Mutations in a minibinder against peptide chain release factor 1

The target was peptide chain release factor 1 from Flavobacteriales.

Target sequence: MSEALDPRIAKLKERIDAWKSKVEGFEKEYSSNEADAVYGRFDRVENMKKNVARLEEYFNEIQGKAGAEYIQISNQMEAYFISLDISEHKLPLNVLQQDPKGA

Starting binder sequence: SDRELVAALRELRDIIKEVLEVYGEEDISAFIRRLRRIEDKFKKVKSDLSDIARRLVKHVINVLSQYDDPKFTDTLTQILQATEDLLDVVEARQ

A model of the two together, with the target as the first chain:
Amino acid sequence: MSEALDPRIAKLKERIDAWKSKVEGFEKEYSSNEADAVYGRFDRVENMKKNVARLEEYFNEIQGKAGAEYIQISNQMEAYFISLDISEHKLPLNVLQQDPKGA
Amino acid sequence: SDRELVAALRELRDIIKEVLEVYGEEDISAFIRRLRRIEDKFKKVKSDLSDIARRLVKHVINVLSQYDDPKFTDTLTQILQATEDLLDVVEARQ
């Protein structure tokens, strides 16, 4: 029984599941085209998968949290949601990609 | 215009970098006032990407309001990376 199911938690799960499904679709869409390799779309999709995985980790961490701890974790999650939205905008662009692991 | 959007995004990027350099030492009220000005610029810019830019700056302000968060630096570093990615998107289409 989902006695402790917070509507906020249910919405977070819904958002994460939607992104996971969308990124899986991107992986299939952008894995078979030579232009996708030239513009680094495979690497962009891999980064999006990592962001979804981070969201899943934060989702596990946020369970049972309240007050300041909840706000802090949800702020981290929102940063990843924004990053995914921006990555989706970048994904179809014909922009030659520098090494994304360079720091 | 996209040129105005790029200029405001560069200001946002620079402010985030400044916050990361001086975290714990500066009056965050001054940073928040600068961020509110950038938020106003994003509201006036005519671009289909201005809404995402407003989400970024609103999120920076929200994170700064939670200054005692031990993951503050990690969160702002992620936002900085997202800001640079958005700059890449807007600059690529100029």
């Amino acid at each position: 029984m989902s006695e402790a199911l917070d509507p906020r938690i249910a919405k977070l799960k819904e958002r994460i599941d939607a992104w996971k499904s969308k990124v899986e679709g991107f992986e299939k869409e952008y894995s078979s085209n030579e232009a996708d390799a030239v513009y680094g779309r495979f690497d962009r999709v891999e980064n999006m998968k990592k962001n979804v995985a981070r969201l899943e980790e934060y989702f596990n961490e946020i369970q049972g949290k309240a007050g300041a701890e909840y706000i802090q974790i949800s702020n981290q999650m929102e940063a990843y949601f924004i990053s995914l939205d921006i990555s989706e905008h970048k994904l179809p662009l014909n922009v030659l990609q520098q090494d994304p692991k360079g720091a | 215009s996209d040129r105005e959007l790029v200029a405001a995004l560069r200001e946002l990027r620079d402010i985030i970098k400044e916050v990361l350099e001086v975290y714990g030492e500066e009056d965050i009220s001054a940073f928040i006032r600068r961020l509110r000005r950038i938020e106003d610029k994003f509201k006036k810019v005519k671009s289909d990407l201005s809404d995402i830019a407003r989400r970024l700056v609103k999120h920076v302000i929200n994170v700064l309001s939670q200054y005692d968060d031990p993951k503050f630096t990690d969160t702002l570093t992620q936002i900085l990376q997202a800001t640079e990615d958005l700059l890449d998107v807007v600059e690529a289409r100029q």

All structures and effects described here were computational predictions, and none was confirmed by experiment.

1. For R55K/A92Q, the predicted outcome was a loss of affinity, so the starting design remained the current lead. Binder Arg55, in helix 3, had formed salt bridges with target Glu78 and Asp85 and rested against Ile82, despite the target's nearby Arg15. Lysine kept only the Asp85 bridge, suggesting that arginine's broader charged group spanned the site better. In helix 4, binder Gln92 gained contact with target Val95, but binder Ala82 left target Ser83.

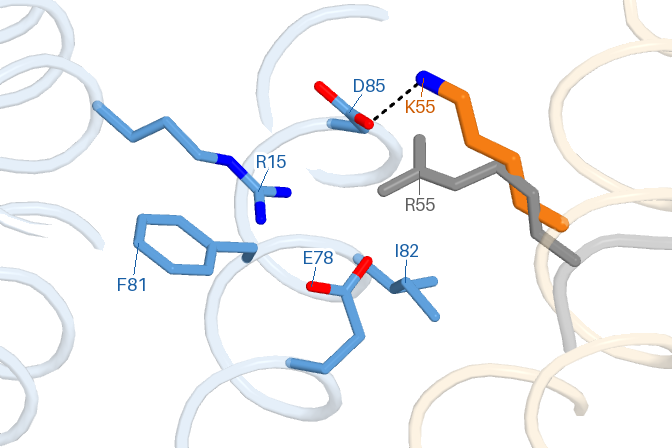
R55K beside target Arg15, Glu78, Ile82 and Asp85, with the old side chain gray, the new one orange and target residues blue. Dashes in these pictures mark polar contacts in a single prediction; the description keeps to bonds found in a majority of the models.

2. For predicted binding, L49S/R55F was detrimental. In binder helix 3, the small, polar Ser49 lost leucine's contact with target His89, while Phe55 formed no salt bridges and only grazed target Ile82. Either loss could have contributed.

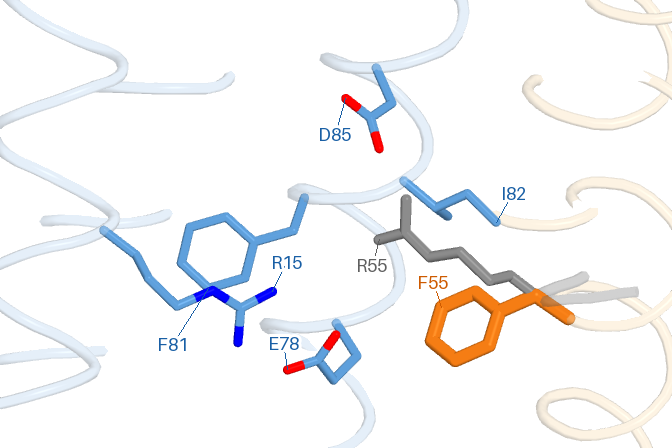
R55F near target Arg15, Glu78, Ile82 and Asp85.

3. The L49F/D85N mutant brought no clear gain or loss in modelled binding and was not retained. Binder Phe49 lay against target His89 as leucine had, and binder Asn85, in helix 4, replaced the salt bridge to target Lys90 with a hydrogen bond. Keeping both partners probably explained the tolerance.

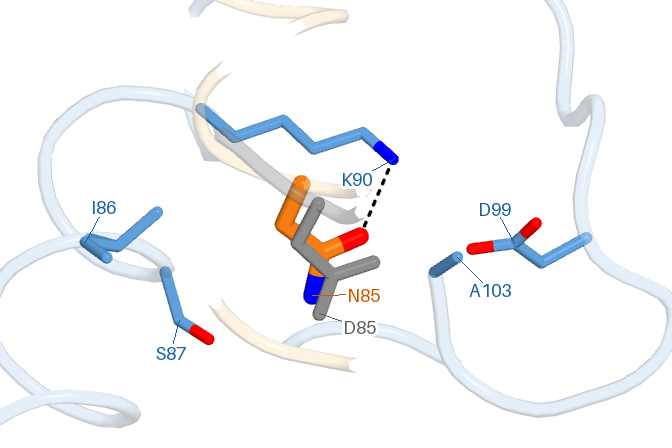
D85N with target Ile86, Ser87 and Lys90.

4. Following V63A/L86K, the complex was predicted to be far less stable. Binder Val63 had made no consistent target contact, whereas binder Leu86, in helix 4, had packed against target Ile86. The mutant could not be placed reliably, but a charge at this hydrophobic contact was a plausible cause.

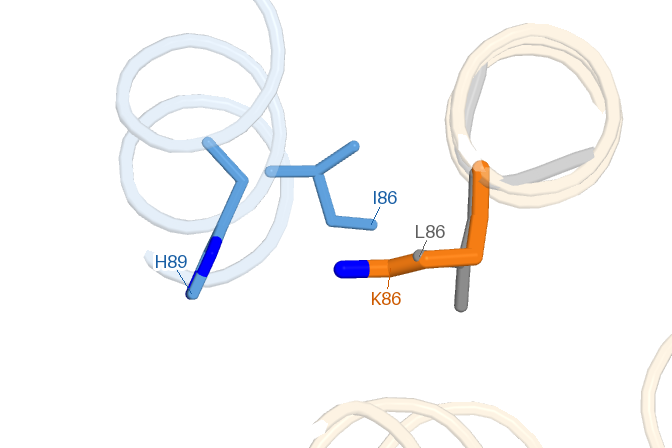
L86K, superimposed on the lead's pose, with target Ile86 and His89.

5. The computed binding of H59Y/K71V was on par with that of the current lead, which was kept. In helix 3, binder Tyr59 still touched target Asn75, Glu78 and Ala79, but lost histidine's contact with Ile82 and its hydrogen bond to the Asn75 backbone. In helix 4, binder Val71 stayed against target Gln76 without lysine's salt bridge to Glu61. New packing elsewhere, including binder Ile79 against target Ala79, may have compensated.

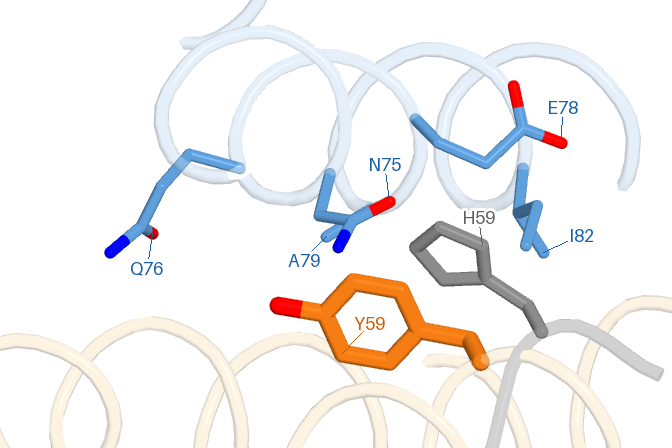
H59Y among target Asn75, Glu78, Ala79 and Ile82.

6. In the A82F/D85F mutant, the binder's predicted hold was weaker. Binder Phe82 reached beyond target Ser83 to Ala79 and Ile82, and binder Phe85 traded the salt bridge with target Lys90 for broad packing that included Arg44, Ile86 and Pro100. However, binder Gln78 lost target Tyr80 and Ser83, and binder His59 lost target Ala79. The rings may have wedged neighbouring surfaces apart.

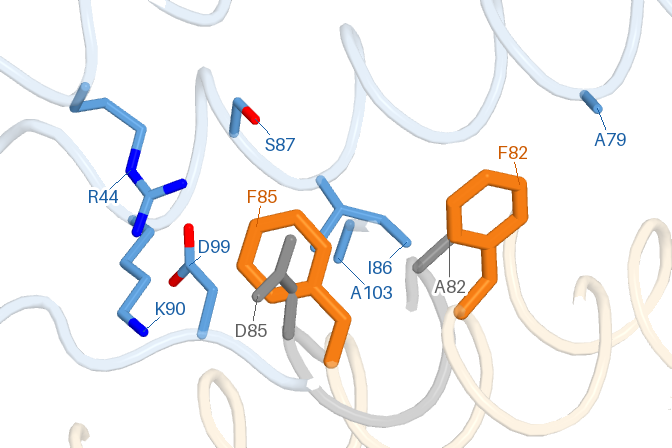
A82F/D85F with target Arg44, Ala79, Ile86 and Lys90.

7. For K71T/L86R, the prediction was a large loss of affinity. Binder Lys71 had paired with target Glu61, and binder Leu86 with target Ile86, but the mutant's placement was too uncertain to assign contacts. Because mutant 5 had tolerated losing Lys71, the charged Arg86 was the likelier cause.

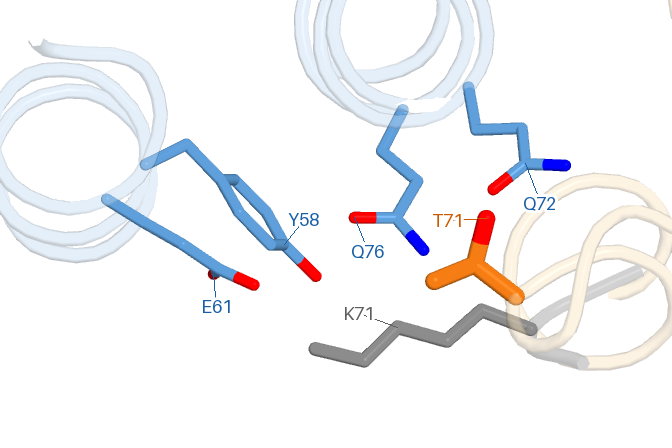
K71T, superimposed on the lead's pose, with target Glu61, Gln72 and Gln76.

8. For modelled binding, L56F/Q78L was unfavorable. Binder Phe56, in helix 3, retained leucine's contacts with target Ile82 and Ile86. Binder Leu78, in helix 4, stayed against target Ala79 and Tyr80 but could not hydrogen-bond to Ser83. Binder Ala82 also left that serine, so added bulk may have shifted the fit, although neither mutation was tested alone.

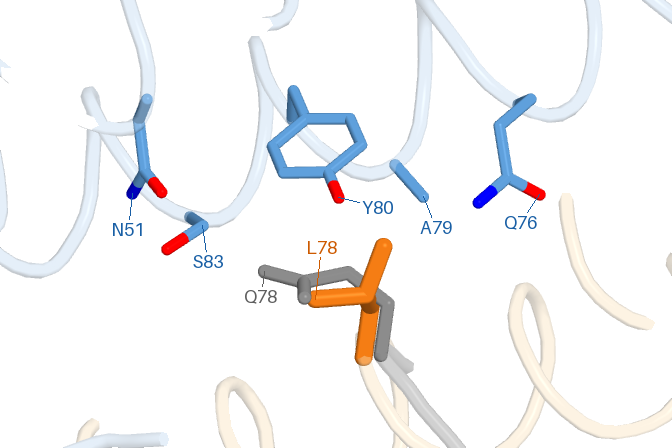
Q78L beside target Ala79, Tyr80 and Ser83.

9. The F72G/Q81N mutant was predicted to bind better and became the current lead. Neither position, both in binder helix 4, touched the target consistently before or after mutation. The contacts therefore did not explain the gain, and the two mutations were carried forward together.

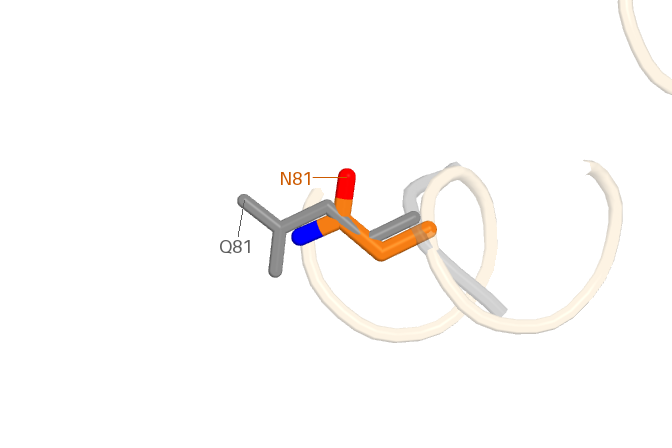
Q81N, with no target residue near enough to be shown.

10. Following L86M/A92G, the modelled complex was much less stable. Binder Met86 still met target Ile86, while Gly92 lost alanine's faint contact with target Leu93 and Val95. Binder Val89 also parted from target His89 and Leu93. A flexible methionine, a helix-weakening glycine or both may have loosened the end of helix 4.

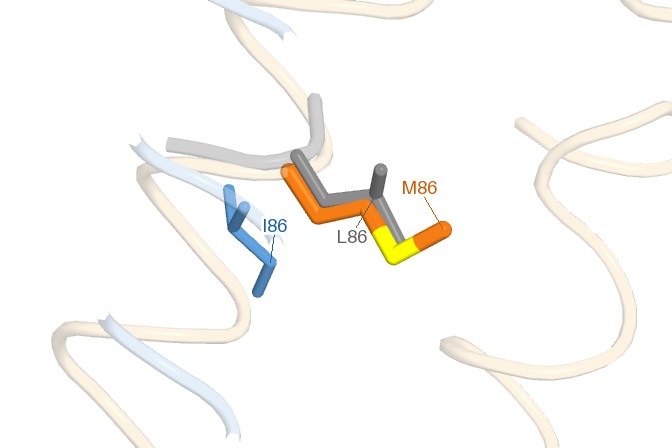
L86M next to target Ile86.

11. The expected binding of Y67F/L86P was far weaker than that of the current lead, and no reliable arrangement of the complex emerged. Binder Tyr67, in a loop, had lacked a lasting target contact. The more probable cause was binder Pro86, which would both distort helix 4 and remove leucine's packing against target Ile86.

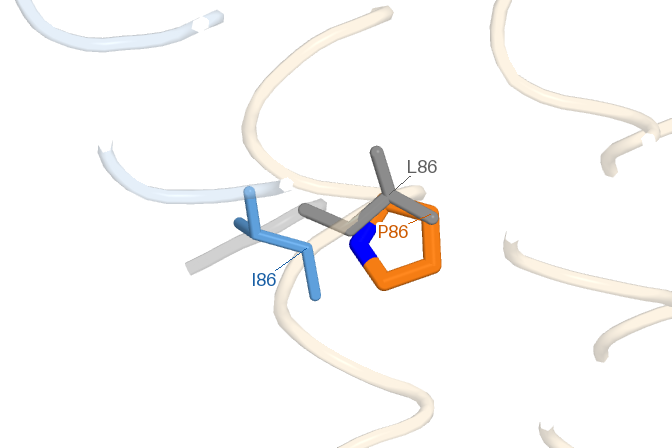
L86P next to target Ile86.

12. In the Q66L/D69S mutant, the binder's computed hold was much weaker. In the loop between helices 3 and 4, binder Leu66 kept glutamine's contact with target Ile71, but Ser69 only brushed target Gln72, where aspartate had packed. Binder Val63 also lost a contact with target Asn75 present in the current lead. These modest changes did not readily explain so large a loss.

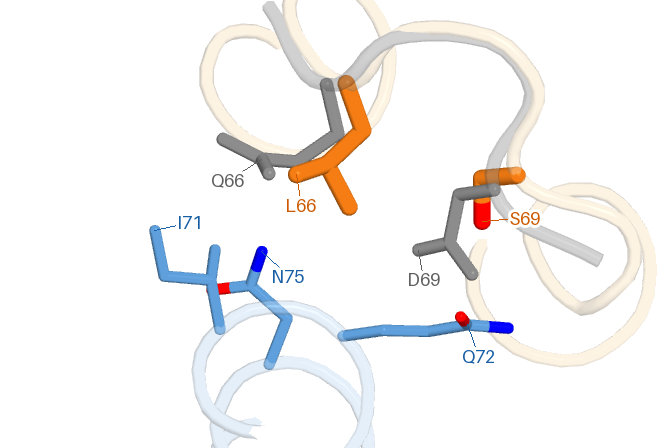
Q66L/D69S with target Ile71, Gln72 and Asn75.

13. For R55Q/A82V, the predicted outcome was a large drop in affinity. Binder Gln55 still touched target Ile82 but lost the salt bridges to Glu78 and Asp85. Binder Val82 added contact with target Ile82, while binder Leu56, Gln78 and Asp88 lost interactions with target Ile86, Ser83 and Lys90, respectively. Lost charge pairing and crowding were both plausible, consistent with mutants 1, 2 and 6.

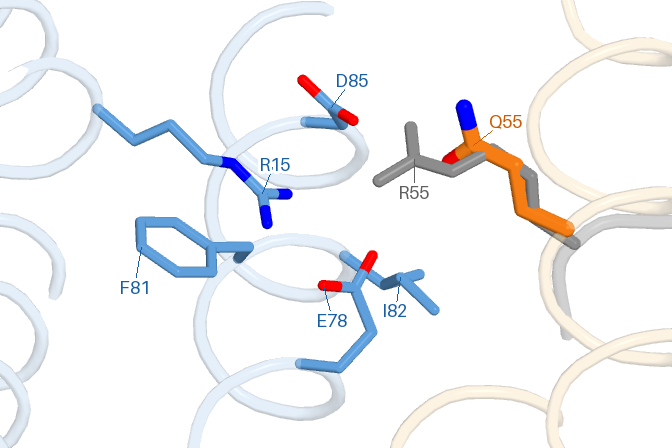
R55Q near target Arg15, Glu78, Ile82 and Asp85.

14. For computed binding, D74S/T75Y was detrimental. In helix 4, binder Ser74 lost a marginal contact with target Gln76, against which Tyr75 packed as threonine had. Binder Asp85 gained a salt bridge to target Arg44, but binder His59 and Val63 lost packing around target Asn75, Glu78 and Ile82. The larger ring may have displaced helix 3.

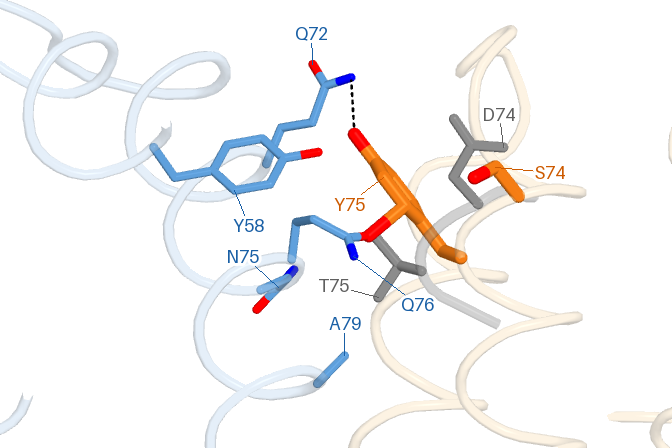
D74S/T75Y with target Gln72, Asn75, Gln76 and Ala79.

15. The D88Y/A92L mutant was predicted to bind far worse and was dropped. Neither new side chain in helix 4 engaged the target steadily. Target Lys90 lost its salt bridges from binder positions 88 and 85, and binder Leu56 and Val89 lost some packing. This suggested that charge pairing suited this end of the interface better than bulk.

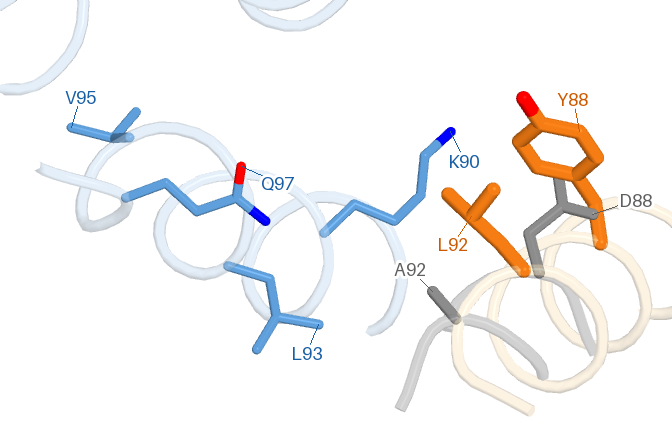
D88Y/A92L with target Lys90, Leu93 and Val95.

16. Following D69S/Q78V, the modelled complex was about equally stable, and the current lead stood. Binder Ser69 maintained contact with target Gln72, and Val78 kept target Ala79 and Tyr80 without the hydrogen bond to Ser83. New hydrogen bonds from binder Asn62 and Thr75 to target Asn75 and Gln76 may have compensated. Tolerance of D69S here pointed to Q66L, or the combination, as the problem in mutant 12.

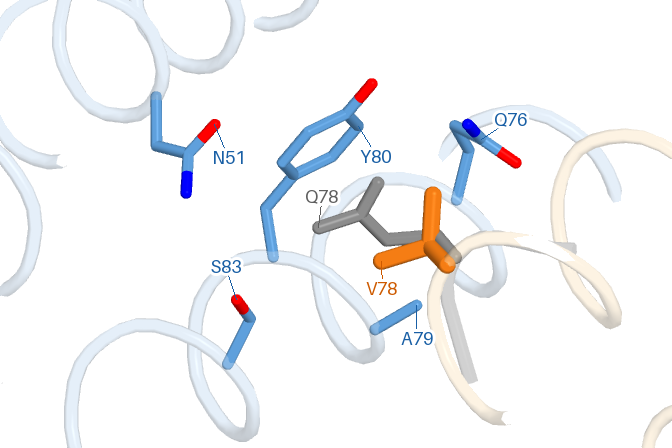
Q78V beside target Ala79, Tyr80 and Ser83.

17. The predicted binding of K43A/H59N was stronger than that of the current lead, which it replaced. Binder position 43, in helix 2, made no stable target contact in either form. Binder Asn59 preserved the hydrogen bond to the target Asn75 backbone and the contact with Glu78, while shedding histidine's other packing. A compact polar group may have fitted better, but neither mutation could be credited alone.

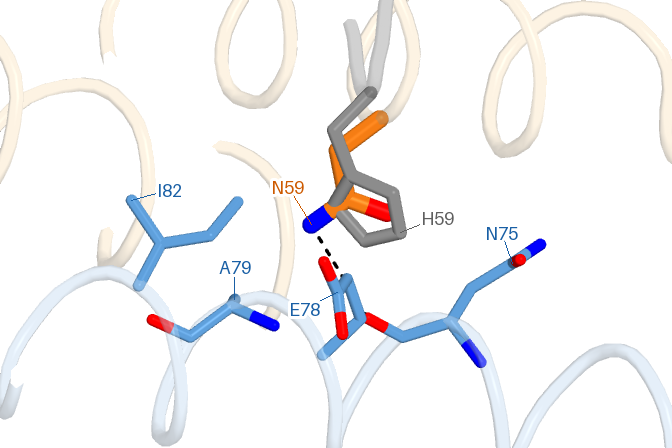
H59N among target Asn75, Glu78, Ala79 and Ile82.

The best design overall carried K43A/H59N/F72G/Q81N. Its interface was modelled with confidence, and it was predicted to bind better than the starting design.

Final binder sequence: SDRELVAALRELRDIIKEVLEVYGEEDISAFIRRLRRIEDKFAKVKSDLSDIARRLVKNVINVLSQYDDPKGTDTLTQILNATEDLLDVVEARQ

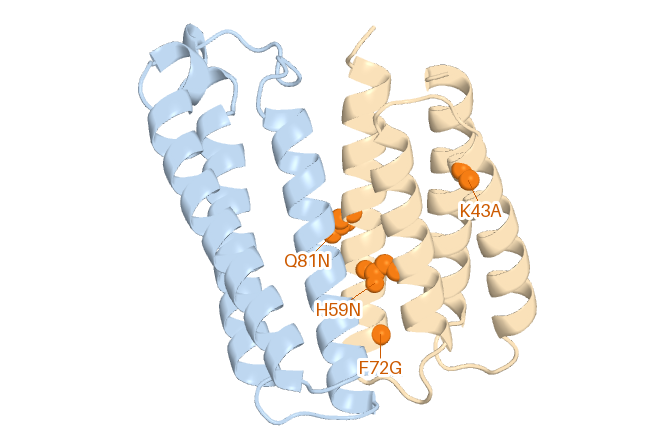
The final complex, with the target pale blue, the binder pale orange and side chains that differ from the start as orange spheres.

The predictions favored a binder that laid helices 3 and 4 along the target, with hydrophobic contacts flanked by charge pairs. Binder Ile52, Leu56 and Leu86 surrounded target Ile86, while binder Leu49 and Val89 covered target His89. Arginine was preferred at binder position 55, facing target Glu78 and Asp85. Binder Asp85 and Asp88 paired with target Lys90, although asparagine was tolerated at 85. Small residues appeared to suit binder positions 75 and 82, and the best design had asparagine at 59 and glutamine at 66. Positions 69, 71 and 78 allowed some variation.

The predictions disfavored replacing binder Arg55 or Leu86, exchanging Asp88 for an aromatic residue, or enlarging positions 56, 75 and 82, even when this added contacts. Because every mutant carried two mutations, these preferences for individual positions remained inferences.